Nanobody variants against a YubB ferredoxin-like domain-containing protein

The target is the YubB ferredoxin-like domain-containing protein from unclassified Caudoviricetes, and the binder is a nanobody; residues are numbered sequentially along each chain shown.

Target sequence: MNTSNNTFNANTTFVNCSESDELKFITIARKHFQGVEETLEFFMENGTDLDGYEHEGKTRRELLEEGFDRHEVKEILDIMTTFESVGSFWEYGLSFDFVDADENSDGYYRFQICWGGPSSEVRIFKDGTIEAVYMDWFVGVGFNVDTWSSFNWLVQQFEETCSIDWDTKGYEELYQEAHEVCEDDEDEE

Starting nanobody, the first baseline: QVQLQESGGGLVQPGGSLRLSCAASGDNFNIERMGWYRQAPGHQRELVAVKFRGGYEYYTESVKGRFTISRDNARKMVYLQMNSLKPEDTAVYYCNALISDRYEYLILFPGYWGQGTQVTVSS

A model of the two together, with the target as the first chain:
Amino acid sequence: MNTSNNTFNANTTFVNCSESDELKFITIARKHFQGVEETLEFFMENGTDLDGYEHEGKTRRELLEEGFDRHEVKEILDIMTTFESVGSFWEYGLSFDFVDADENSDGYYRFQICWGGPSSEVRIFKDGTIEAVYMDWFVGVGFNVDTWSSFNWLVQQFEETCSIDWDTKGYEELYQEAHEVCEDDEDEE
Amino acid sequence: QVQLQESGGGLVQPGGSLRLSCAASGDNFNIERMGWYRQAPGHQRELVAVKFRGGYEYYTESVKGRFTISRDNARKMVYLQMNSLKPEDTAVYYCNALISDRYEYLILFPGYWGQGTQVTVSS
Repeated sequence: MNTSNNTFNANTTFVNCSESDELKFITIARKHFQGVEETLEFFMENGTDLDGYEHEGKTRRELLEEGFDRHEVKEILDIMTTFESVGSFWEYGLSFDFVDADENSDGYYRFQICWGGPSSEVRIFKDGTIEAVYMDWFVGVGFNVDTWSSFNWLVQQFEETCSIDWDTKGYEELYQEAHEVCEDDEDEE
Repeated sequence: QVQLQESGGGLVQPGGSLRLSCAASGDNFNIERMGWYRQAPGHQRELVAVKFRGGYEYYTESVKGRFTISRDNARKMVYLQMNSLKPEDTAVYYCNALISDRYEYLILFPGYWGQGTQVTVSS
């Protein structure tokens, strides 16, 4: 899908949402995260690397080596469309980073699934809360998913690779070669 | 609830600059996304720029490279620096914010709008 990275329709009408329109958006978001759940469950059942996934005696690796394109491989293996472009869990999603706390909200790790219009992400909080958030330009909805095994499995993948560290300061500082932040030691309590 | 107040509009010559401000006030709110929209006479309201919590920014193509959105979390302010202004930028500019509102199993993002501030680019 072409998500057009910088093209938001300039004629997008500002619309006051009715109850019916809100329910439609919630339904769209729910279906989206049902698809995410199915993708995660597929990885849970078959491993994080699908090169060895087999259907009717053919593996994904074998089909790719024979010169089939990814669409053909997906059709031959009879698997979800997601797996045309994703052959490993570590290729699923766009990014994983940390969003700093502010005065009125806790910080969280963010697994970005897609962005633009709409955007979709999973938020992982220190207290174990997991939120699945789906946003368009004018509306957004989220779901608490901390009791869903698939989303807990997702969090476990990042915990097991040491990508989650609640003792570390903001993720941005880590990416910017961690200039020493004098502020946290300068205002002696 | 949350209230938004724009300021900084005015009359400016082509090639000039303006800085719009939007102040958000209210109790116990978290701004998830904040942005600027505009509406010229006879046209529908259109997106100009948005800034998400977590730093992602989007600009409509006609303003890219000329406009910069920024945010001051301590002051609950969002700004739109508008440089190299053109007559086609003439519009009422509206501030918009999405605020998170959490329930047991559902999170909603109600939106709030300011009253608008007029920007006129004319010689």

Every structure and every binding outcome below is computed; nothing here has been measured.

1. The first variant carries R53L in CDR2 and Y105V in CDR3. It ranks far worse than the baseline, which stays in place. In the baseline, R53 lies against V99 and Y108 of the target, and its side chain hydrogen-bonds to S105 and to the backbone of D100 and D106. Y105 contributes a backbone-to-backbone hydrogen bond with N144. The variant gives no reliable placement on the target. Leucine has neither the charge nor the hydrogen-bonding groups of arginine, which probably matters beside this acidic loop, but the pair does not show how much Y105V contributes.

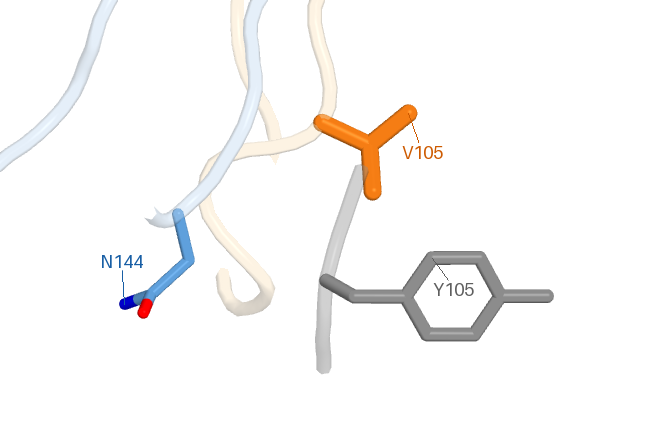
Y105V near target residue N144, with the old side chain in gray, the new one in orange and the target in blue; the variant is laid onto the earlier design's pose. In every panel, a dashed line is a polar contact in that particular model; the description keeps to bonds found in a majority of the models.

2. The second variant combines R53E in CDR2 with L106V in CDR3. By the model, it is far less likely to bind, and the baseline is kept. R53 has the polar and nonpolar contacts described above, while L106 sits against V141 and F143, a greasy patch of the target. With both mutations the predicted complex loses its definition. A likely factor is charge: glutamate puts a negative group where D100 and D106 are close by. Valine is also smaller than leucine, so L106V may add to the loss.

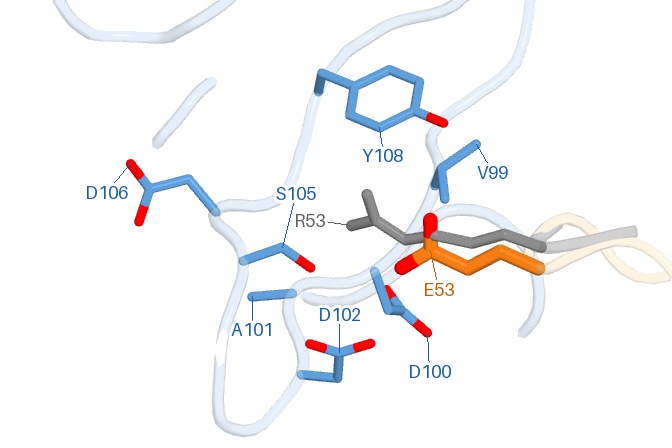
R53E near target residues V99, D100, S105, D106 and Y108, with the variant laid onto the earlier design's pose.

3. R102G and F109M, both in CDR3, make up the third variant. It is expected to be a much weaker binder than the baseline, which does not change. R102 forms a salt bridge with E131 of the target, although R123, a like charge, is also near. F109 fills a space lined by V133, M135, G140 and V141. No dependable interface is predicted for the variant. Glycine has no side chain with which to answer E131, and methionine lacks the aromatic ring of phenylalanine; either change could be responsible.

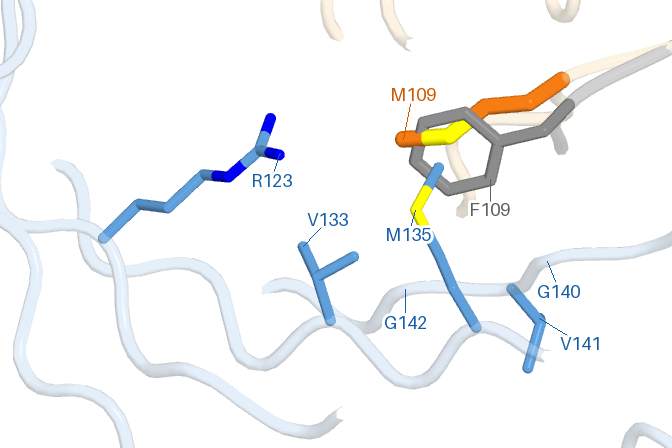
F109M near target residues V133, M135, G140 and V141, with the variant laid onto the earlier design's pose.

4. The next variant pairs R102L with L106I, again in CDR3. It ranks far worse, so the baseline carries forward unaltered. The salt bridge from R102 to E131 cannot form with leucine, which keeps some bulk but has no charge. At position 106, isoleucine is as large and as nonpolar as leucine but branches differently, so any harm there would have to come from shape. The lost charge seems the simpler explanation, though the two mutations are not separated and the variant's contacts cannot be read with confidence.

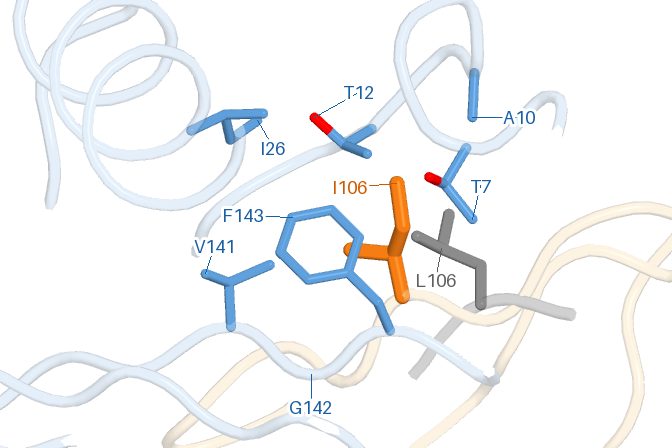
L106I near target residues I26, V141, G142 and F143.

5. This variant has L106F and L108H in CDR3. The model makes it far less likely to bind, and the baseline remains. L106 rests on V141 and F143, whereas L108 makes only slight contact with G140 and V141. Once both are replaced, the binder has no trustworthy position on the target. Phenylalanine is bulkier than leucine and may not fit the space at 106; histidine is more polar than the leucine it replaces. The contacts cannot say which mutation does the damage.

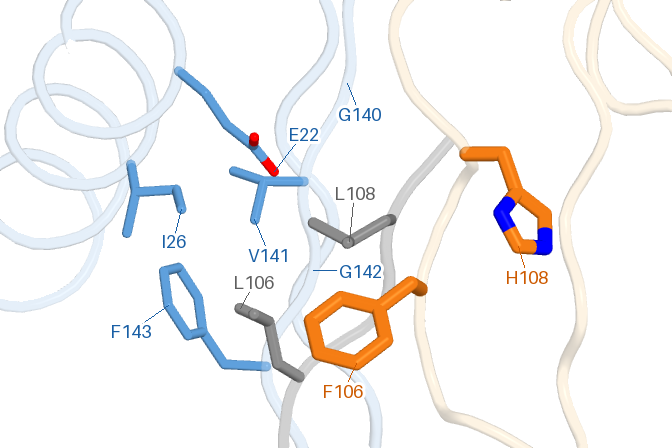
L106F and L108H near target residues E22, I26, G140, V141 and F143, with the variant laid onto the earlier design's pose.

6. R33H in CDR1 and F52Y in CDR2 are tested together. The variant ranks level with the baseline, which is retained. R33 lies on W137, and its side chain hydrogen-bonds to the backbone of D136 and W137; histidine keeps only faint contact with M135, D136 and W137. F52 touches M135 in the baseline, while Y52 sits against W115 instead. The new aromatic contact may offset what is lost at position 33, but the pair shows only that the sum is close to neutral.

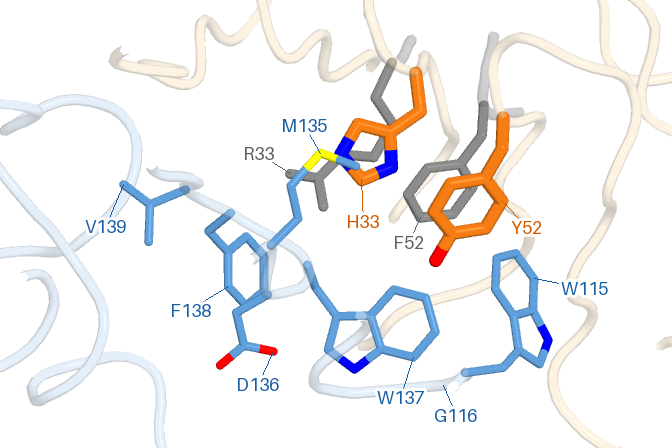
R33H and F52Y near target residues W115, M135, D136 and W137.

7. Here E32S in CDR1 joins F109L in CDR3. The variant is expected to be a far weaker binder, and the baseline is unchanged. E32 forms a salt bridge with R123 of the target and touches M135, despite the like charge of E121 nearby. F109 occupies its nonpolar space between V133, M135, G140 and V141. The predicted pose is lost. Serine carries no charge to pair with R123, and leucine is smaller than phenylalanine and not aromatic, so both positions are plausible sources of the loss.

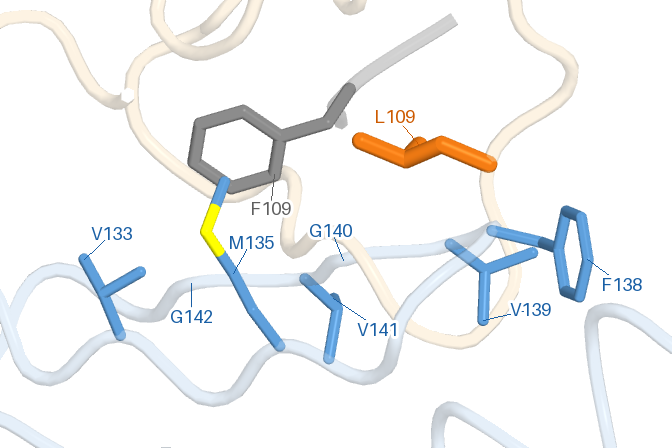
F109L near target residues V133, M135, G140 and V141, with the variant laid onto the earlier design's pose.

8. R102D and L108F, both in CDR3, form the next variant. It ranks far worse than the baseline, which stays as it is. Aspartate reverses the charge at the position that pairs with E131, so an attraction there probably becomes a repulsion. L108 touches G140 and V141 only lightly, and phenylalanine is larger. The variant has no settled interface from which to judge the fit of that ring, so its share of the loss remains open.

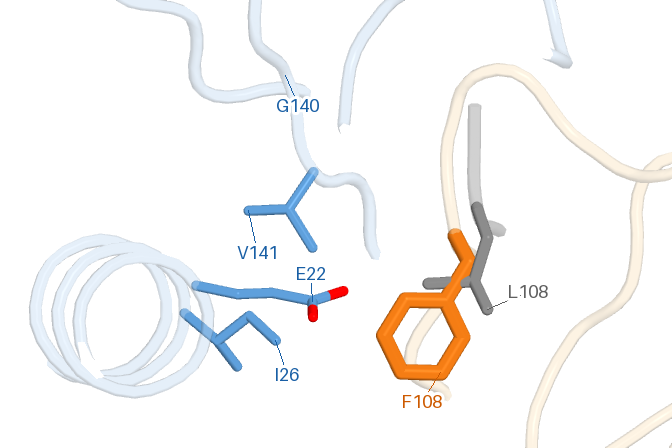
L108F near target residues E22, I26, G140 and V141.

9. N28I in CDR1 is combined with F52Y in CDR2. By the model, the variant is less likely to bind, a plain drop rather than a severe one, and the baseline is kept. N28 only grazes N104 of the target, and F52 touches M135. Neither new side chain has a contact that can be trusted. Because F52Y also appears in the level-ranking pair with R33H, suspicion leans toward N28I, which swaps a polar side chain for a nonpolar one near polar N104. That remains an inference.

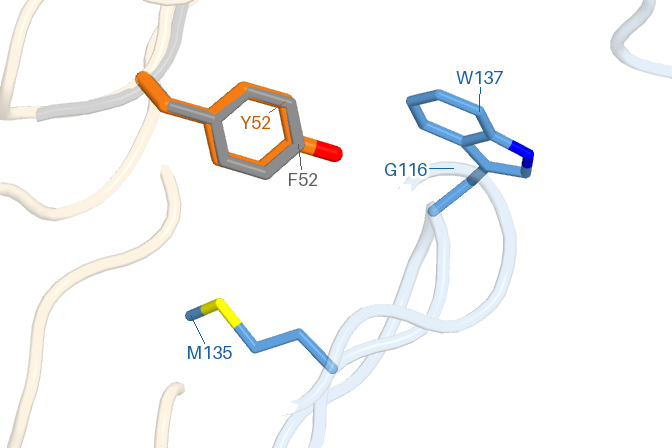
F52Y near target residues G116, M135 and W137, with the variant laid onto the earlier design's pose.

10. Y59K in CDR2 and G111A in CDR3 come next. The variant ranks better and becomes the new baseline, so K59 and A111 are carried forward. Neither original residue has a steady contact with the target, and K59 has none either. A111 gains light contact with N5, N6, F138 and V139, and the whole pose shifts. The small methyl group of alanine may help against F138 and V139, but such modest contacts do not fully explain the improvement, and the two mutations are not tested apart.

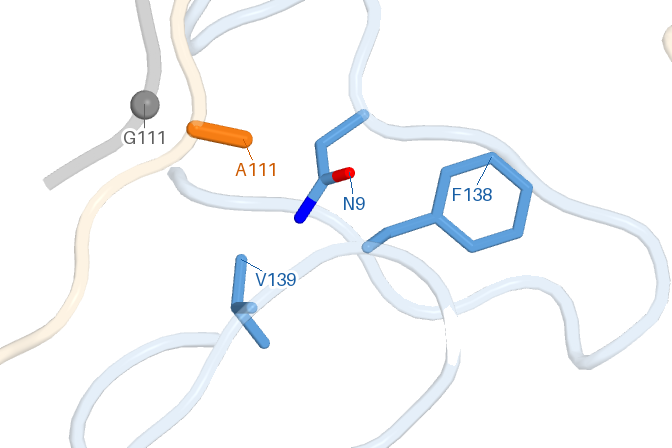
G111A near target residues N9, F138 and V139.

11. On the new baseline, Y58N in CDR2 is paired with R102N in CDR3. The variant is expected to be a far weaker binder, and the baseline holds. Y58 lies against W137 of the target, and asparagine offers no aromatic ring in its place. R102 again supplies the salt bridge to E131, which uncharged asparagine cannot form. With both changed, the model finds no convincing pose. The missing charge is a probable contributor, but this pair alone does not clear Y58N.

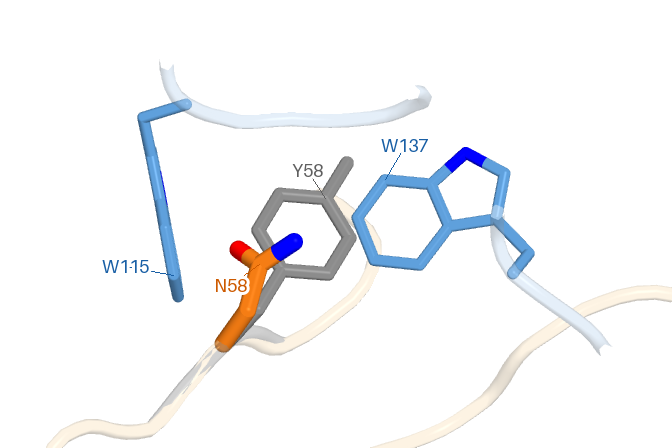
Y58N near target residues W115 and W137, with the variant laid onto the earlier design's pose.

12. Y58D in CDR2 and P110R in CDR3 are introduced together. The variant is more likely to bind, by the model, and it replaces the baseline, now carrying D58, K59, R110 and A111. D58 gives up the contact with W137 and gains none. R110, in place of a proline without steady contact, forms a salt bridge with E22 on a target helix. The pose shifts again: L98 and A111 now meet F138, while R33, Y37 and R53 each lose a hydrogen bond to the target's backbone. The new salt bridge is the likeliest source of the gain, though Y58D is not isolated from it.

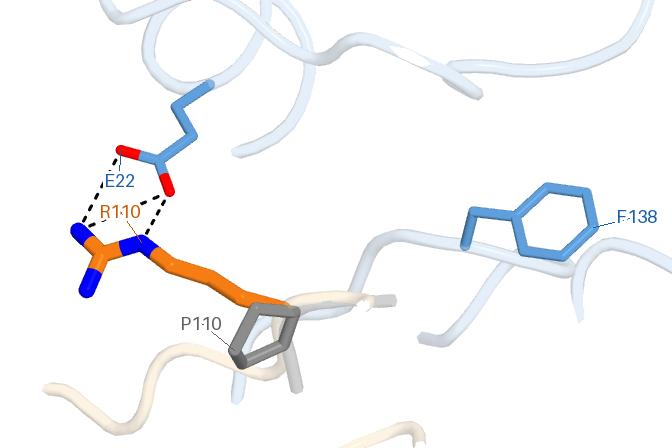
P110R near target residues E22 and F138.

13. The next variant holds F52Y in CDR2 and Y103V in CDR3. It ranks about even with the baseline, which is not replaced. In the shifted pose F52 already sits against W115, and Y52 does the same. Position 103 has no steady target contact with either tyrosine or valine. The unchanged contacts fit the unchanged ranking: an aromatic ring is present at 52 in both designs.

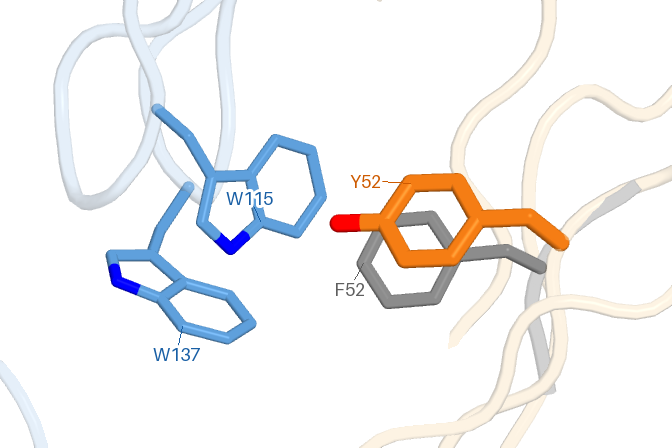
F52Y near target residues W115 and W137.

14. F52Y returns, this time with L98F in CDR3. The variant is expected to bind about as well as the baseline, which stays. Y52 now has only a weak contact with W137 instead of resting on W115. F98 reaches M135, F138 and V139, where L98 meets F138 alone. The wider nonpolar contact at 98 may make up for the weaker one at 52, but the model sees no net benefit.

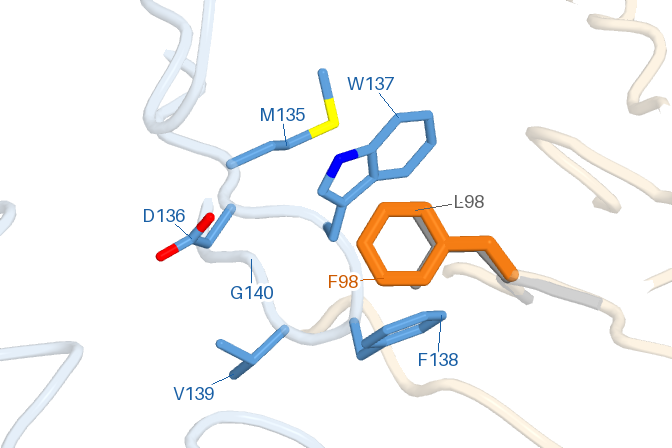
L98F near target residues M135, F138 and V139, with the old binder laid onto the new pose.

15. E104D and L108I, both in CDR3, are tried together. The variant is neither more nor less likely to bind, by the model, and the baseline stands. Position 104 has no steady contact before or after, and aspartate keeps the negative charge. L108 now lies against E22 and I26 of the target; I108 keeps I26 but loses E22. Both side chains are nonpolar and equal in size, which fits the small effect.

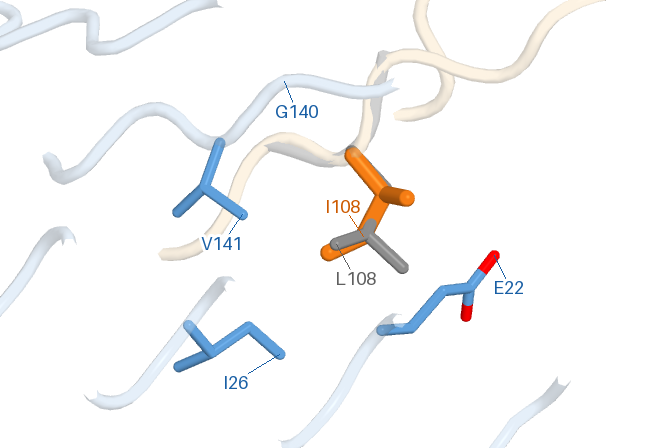
L108I near target residues E22, I26, G140 and V141.

The best design overall is the variant with Y58D and P110R, built on Y59K and G111A. It ranks far better than the starting nanobody, and its predicted interface is held with moderate confidence.

Final nanobody: QVQLQESGGGLVQPGGSLRLSCAASGDNFNIERMGWYRQAPGHQRELVAVKFRGGYEDKTESVKGRFTISRDNARKMVYLQMNSLKPEDTAVYYCNALISDRYEYLILFRAYWGQGTQVTVSS

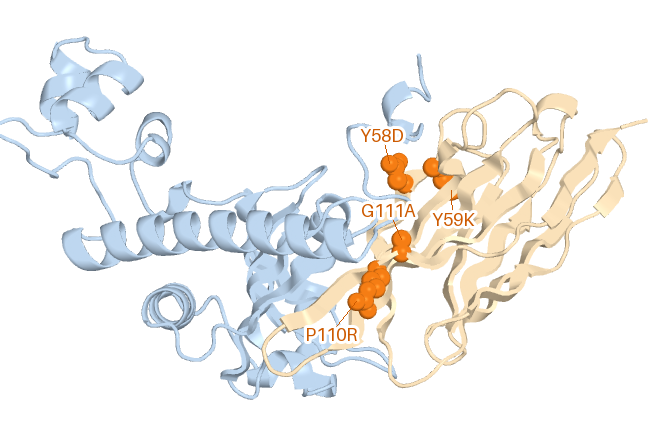
The whole final complex, with the target in pale blue, the binder in pale orange and the side chains that differ from the start as orange spheres.

What this target wants from a binder, as far as the predictions go, is a CDR3 that combines nonpolar side chains with well-placed charge. L106 meets V141 and F143, and F109 fills the space between V133, M135, G140 and V141. Valine, isoleucine and phenylalanine at 106, and methionine and leucine at 109, all occur in pairs that rank far worse, so the predictions favor keeping both residues, without proving either one decisive. Position 108 accepts leucine or isoleucine near I26; histidine and phenylalanine there appear only in losing pairs.

Charge should answer charge. An arginine at 102 faces E131, and glycine, leucine, aspartate and asparagine there all accompany large losses, each with a second mutation. An arginine at 110 reaches E22 in the best design, and E32 pairs with R123. R53 suits the polar, acidic loop around S105 and D106; leucine and glutamate both fare badly there, again in company.

Other positions are more forgiving. Position 52 favors an aromatic side chain near W115, with phenylalanine and tyrosine close to interchangeable. Leucine or phenylalanine at 98 can meet F138, and a small alanine at 111 sits against the same residue. Position 58 can lose its contact with W137 when R110 is gained. The predictions advise against removing the charges at 32, 53 and 102, placing an acid at 53 or 102, or reshaping the nonpolar side chains at 106 and 109.